# Fitting a minibinder to a HIT domain-containing protein

How does a small helical protein grip a surface where greasy isoleucines sit among charged side chains and exposed loop backbone? This site on a HIT domain-containing protein poses that problem for our 75-residue minibinder. Every complex we examine is a computed model, and every binding outcome a prediction drawn from it.

The target: MSDSPSIFTRIIAREIPADIVFESDSVIAFRDIAPQAPVHLLVVPKTEEFANVAQLAAGNPALLAELVAVGQRLADEYANGQFRLIFNTGENAGQTVFHVHAHVLGGNLEEGTLGH

The starting binder: MSEEHRREILEIARRRKARYAEVRPEHAERRGPEAARRYAEAAAETRAELLEYAERNGLEPYEVYRAFVEAFLEQ

Predicted structure:
Amino acid sequence: MSDSPSIFTRIIAREIPADIVFESDSVIAFRDIAPQAPVHLLVVPKTEEFANVAQLAAGNPALLAELVAVGQRLADEYANGQFRLIFNTGENAGQTVFHVHAHVLGGNLEEGTLGH
Amino acid sequence: MSEEHRREILEIARRRKARYAEVRPEHAERRGPEAARRYAEAAAETRAELLEYAERNGLEPYEVYRAFVEAFLEQ
């Protein structure tokens, strides 16, 4: 059992500041602290139940679909409707917070930047 | 990151905590759009300051942010 809320749960509770751009009953989104693209947002389900996207897909596929829909909505607002959606799964894939979240990247990206 | 960087980040956290307390109404969404804008503005200022600090000192932004959050929560 996790005894500490994730940093995302603390953002949801307003215990630490974040530049919040979207919030619903089930999902929150905010700007990444160190953007890797002109648009770089994090889209996070409010539940801490799932550490990664594979767990989310198996346990609540409707919520996963909701994250994708929020990503498209944010891209419509901030990135001309165009985005790259990335879930990092595991430390060797760059995951540092084990509360599932999607990176929404946009703003004139190129195919050759995959893997950066 | 040096001990001097950690002390500087602590000072940023103290100042930002005071700023955040001024604009963090318990029910920002209930107080209307102006309160929400002030909260968002304060959060954006914090983000910008941490990025500028990291750049100025040649530090990894996420490392600076992590130290900031630890200090911020302890205030």

Each round alters the reference, our best design so far.

## Round 1

We begin with R24M/F72P, and predicted affinity decreases sharply. In the reference, binder R24 hydrogen-bonds to the backbone of target R14, while F72 rests on target I16 and P17. The variant cannot be placed reliably, but methionine cannot donate that bond, and proline may distort helix 3.

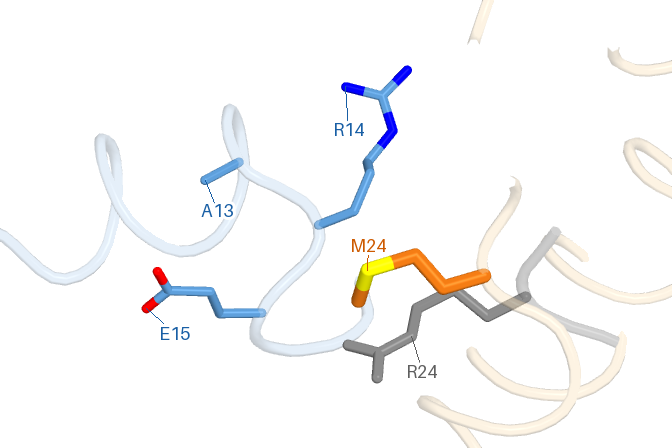
R24M near target R14 and E15, with the old side chain gray, the new one orange and target residues blue. These views use one predicted model apiece and draw its polar contacts as dashes; a bond that most other predictions lack is treated as absent in the text.

## Round 2

R24M/V69L/F72K is predicted to bind far more weakly. Binder V69 and F72 ordinarily share target I16, so lysine may bring charge onto a nonpolar patch. The new pose is uncertain, and any of the three substitutions could contribute.

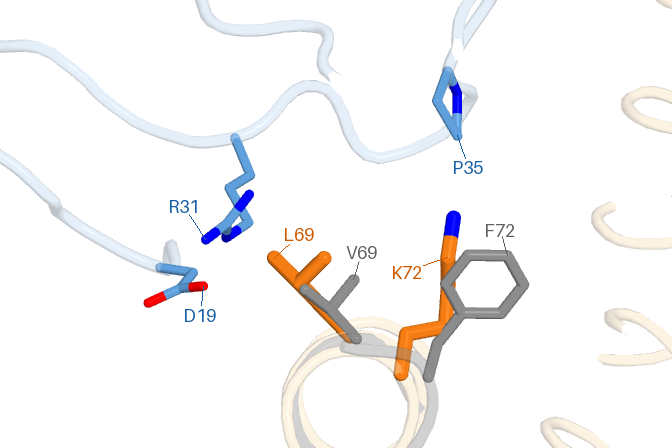
V69L/F72K with target D19, R31 and P35, the old binder overlaid on the new pose.

## Round 3

A44R/Y65V is expected to hurt. On helix 2, R44 gains a salt bridge to target D19. On helix 3, valine keeps tyrosine's contact with target I33 but no longer reaches I7. The lost packing plausibly outweighs the new charge pair.

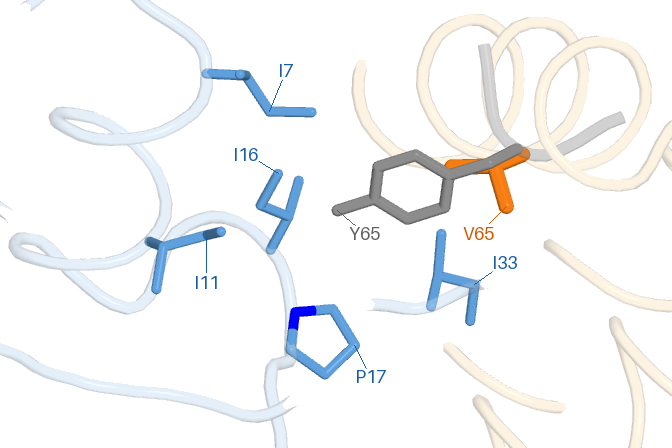
Y65V beside target I7 and I33.

## Round 4

With R47W/Y65V/L73F, we expect a much weaker binder. Tryptophan replaces an arginine that hydrogen-bonds to the backbone of target D32, and phenylalanine enlarges a side chain lying against target R10, E15 and I16. No dependable pose emerges to explain the result.

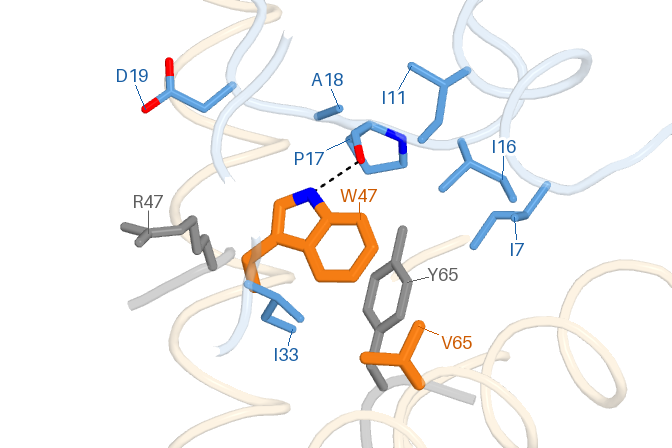
R47W/Y65V near target I7, D19 and I33.

## Round 5

R24Y/Y39E/Y62I is predicted to destabilize the complex greatly. Binder E39 forms a salt bridge with target R14, but position 24 loses its hydrogen bond to that residue's backbone. Position 62 gives up its bonds to target D32 and A34 and only grazes I33. Again, a new charge pair appears insufficient compensation.

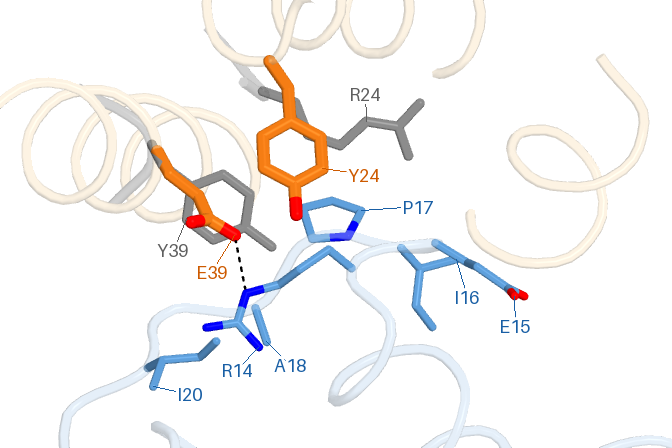
R24Y/Y39E around target R14 and P17.

## Round 6

A21L/H27Y is predicted to bind more tightly. Both positions lie on helix 1, and neither previously holds a lasting target contact. L21 still has none, but Y27 lies against target R14 and hydrogen-bonds to it, while binder Y39 loosens its contact there. Tyrosine's longer reach may explain the gain, though leucine could also support the helix. Both substitutions enter the reference.

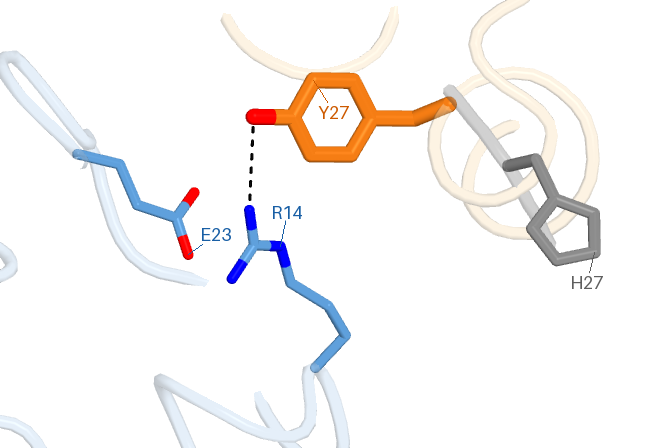
H27Y with target R14 and E23, the old binder overlaid on the new pose.

## Round 7

For R47Q/Y65H/F72M, predicted affinity decreases steeply. The original side chains together cover target I7, I16, P17 and I33. Their smaller replacements may cover that surface poorly, although the modelled placement is too doubtful to tell.

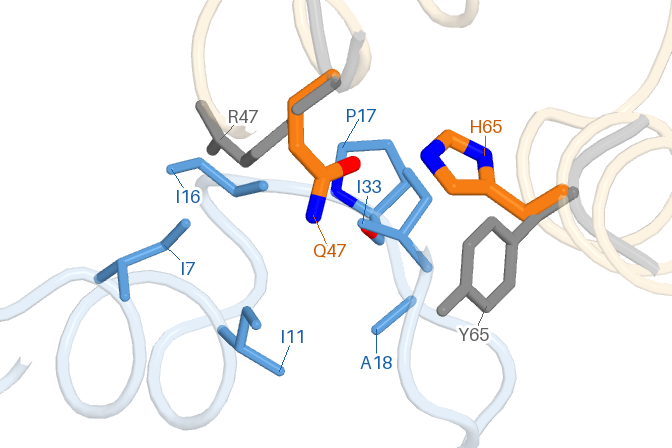
R47Q/Y65H near target I7 and I33, the old binder superimposed on the new pose.

## Round 8

Y39S/Y62W/F72V is expected to hurt badly. Tryptophan lacks the hydroxyl that binder Y62 offers target D32, and valine has less surface than phenylalanine for target I16 and P17. Without a trustworthy pose, these remain possible explanations.

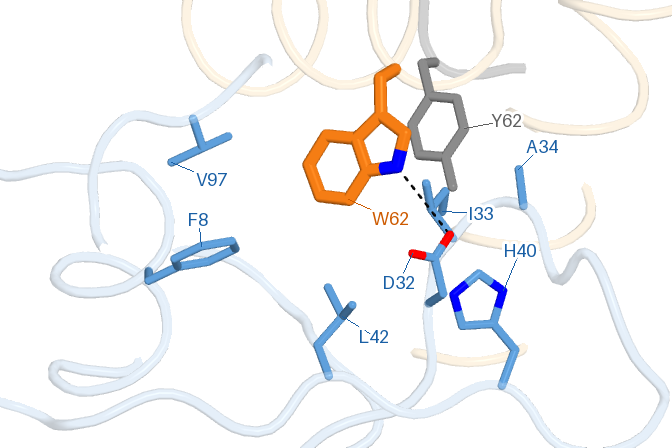
Y62W beside target D32, I33 and A34.

## Round 9

Next comes Y20I/Y65L, predicted to bind much more weakly. Leucine preserves contact with target I7 and I33. Isoleucine at binder position 20, however, retains only target P17, losing I16 and both the packing and the backbone hydrogen bond at R14. That makes position 20 the likelier cause.

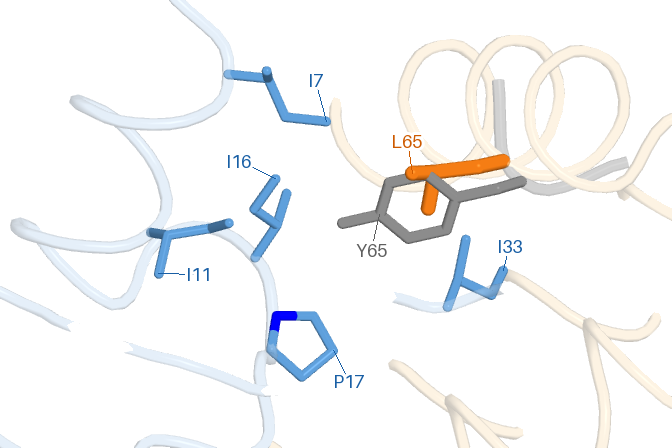
Y65L against target I7 and I33.

## Round 10

Y27F/L73H is predicted to destabilize the complex severely. Phenylalanine removes the hydroxyl that bonds to target R14, and histidine puts a polar ring where leucine meets target I16. Either could matter, and the variant's position on the target is unresolved.

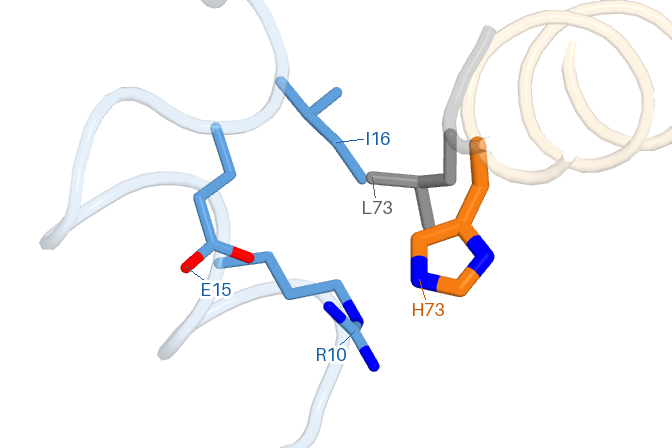
L73H near target R10, E15 and I16.

## Round 11

A44K/L50Y/F72T yields what is expected to be a far weaker binder. In the reference, A44 and L50 merely brush target D19 and I33, respectively. Enlarging them might crowd the interface, while threonine removes the ring covering target I16 and P17. No reliable structure separates these possibilities.

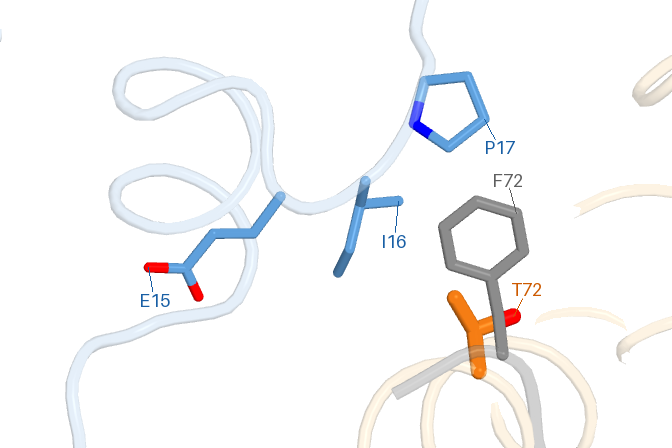
F72T beside target I16 and P17.

## Round 12

With Y20K/F72Y, predicted affinity decreases greatly. Lysine keeps the hydrogen bond to the backbone of target R14 but loses the ring's packing, whereas Y72 still covers target I16 and P17. Elsewhere, binder Y39, T46 and F68 gain contacts, while Y27 releases target R14 and Y62 stops packing against D32. Keeping the backbone bond is apparently not enough.

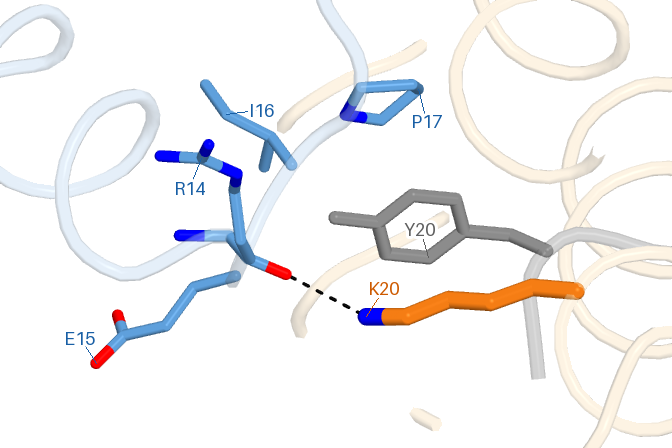
Y20K along target R14 through P17.

## Round 13

A18P/Y20F/A43G is predicted to stabilize the complex. Binder F20 gives up the backbone hydrogen bond but spreads across target R14, E15, I16 and P17. G43 makes lighter contact than alanine with target A18 and D19, and binder position 18 still has no lasting contact.

Nearby, binder Y27 switches its hydrogen bond from target R14 to E23, R30 gains a salt bridge to target D25, and Y39 returns to target R14, although Y62 loses packing against target D32. Trimming two side chains may let the binder settle differently, but no substitution is tested alone. All three join the reference.

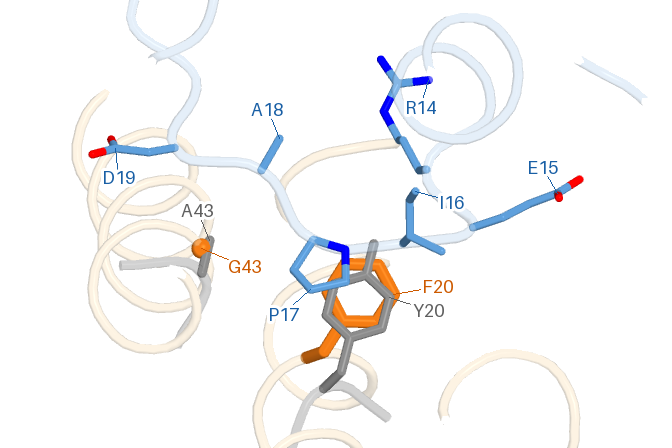
Y20F/A43G along target R14 through D19.

## Round 14

T46F/F72D is predicted to bind far more weakly. Both original side chains touch target P17. Phenylalanine may be too bulky at position 46, and aspartate is costly to strip of water against a nonpolar surface, but the pose is too uncertain to confirm either idea.

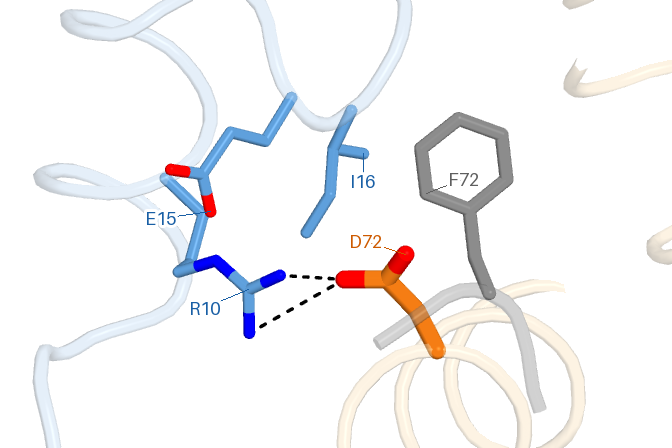
F72D with target R10, E15 and I16, the old binder overlaid on the new pose.

## Round 15

A44G/R47E/Y65A brings a large decrease in predicted affinity. Glycine nearly lets go of target D19, and alanine loses target I7. Glutamate keeps target I33 but loses R31 and the D32 backbone bond, probably because it cannot donate a hydrogen bond as arginine does. Binder R30's salt bridge also disappears.

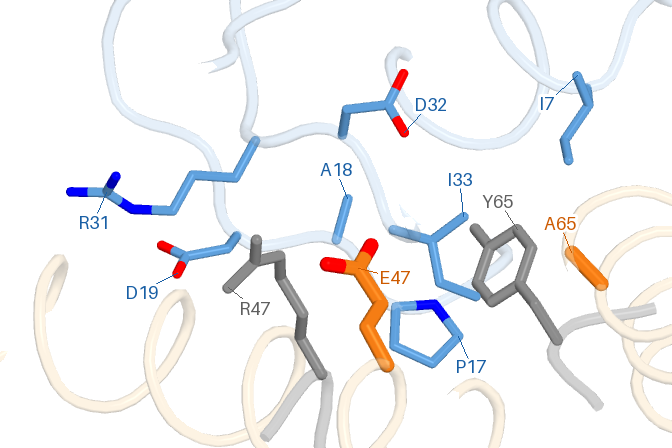
R47E/Y65A near target I7, R31, D32 and I33.

## Round 16

We expect Y65M/F72Y to hurt greatly. Methionine makes no persistent contact where tyrosine spans target I7 and I33, while Y72 retains target I16 and P17. Farther away, binder F20 loses target R14 and E15, and R30 loses target D25, suggesting that the binder shifts as a whole.

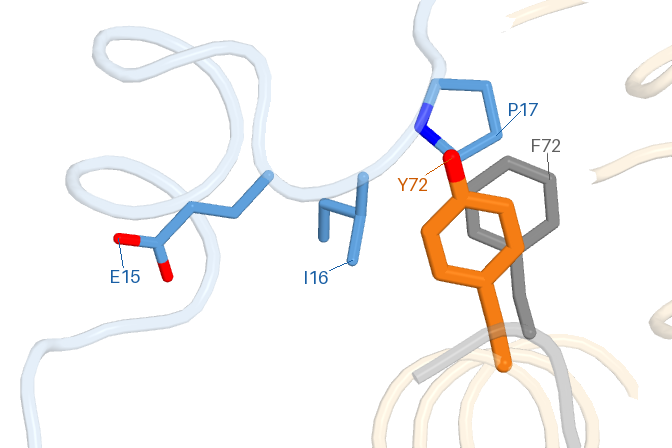
F72Y against target I16 and P17.

## Round 17

F20I/A40L/R47E is expected to be a much weaker binder. It removes the ring lying along target R14 through P17 and the donor to target D32's backbone, while adding bulk near target A18, D19 and I20. With no convincing pose, we cannot apportion the loss.

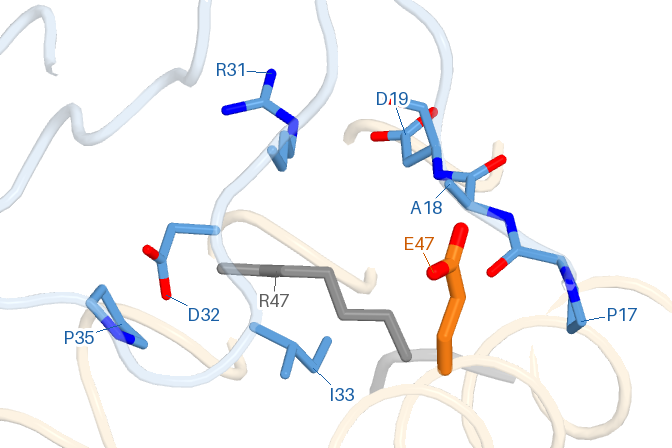
R47E near target R31, D32 and I33.

## What this target wants

The best design comes from round 13 and carries A18P/Y20F/A21L/H27Y/A43G. It is predicted to bind far more tightly than the start, with a confidently modelled interface.

Its sequence: MSEEHRREILEIARRRKPRFLEVRPEYAERRGPEAARRYAEAGAETRAELLEYAERNGLEPYEVYRAFVEAFLEQ

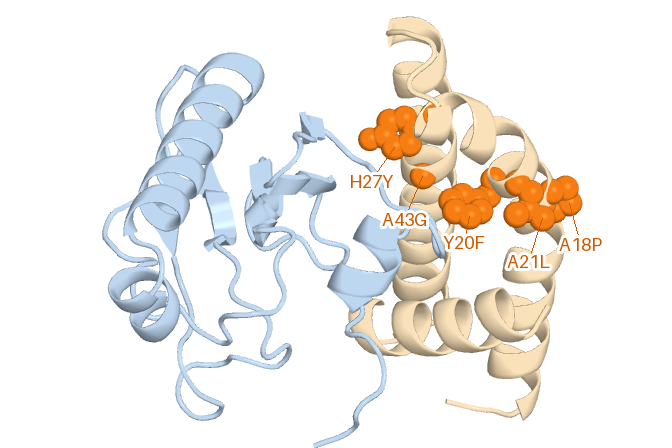
The final complex, with the target pale blue, the binder pale orange and side chains that differ from the start as orange spheres.

The predictions favor broad nonpolar coverage: binder F20 and F72 over target I16 and P17, and binder Y65 across target I7 and I33, supported by L51, Y62, V69 and L73. At position 20, the ring seems to matter more than the hydroxyl.

Around that core, they favor long side chains with polar ends. Binder R24 and R47 bond to the backbones of target R14 and D32, respectively. Y27 lies against target R14 and I20 while bonding to E23, and binder R30 pairs with target D25.

Because the substitutions always come in groups, each positional lesson is an inference. Still, the predictions argue against shrinking the aromatic side chains that cover the isoleucines, putting charge or polarity at position 72, replacing the backbone-binding arginines, or trading established packing for a salt bridge.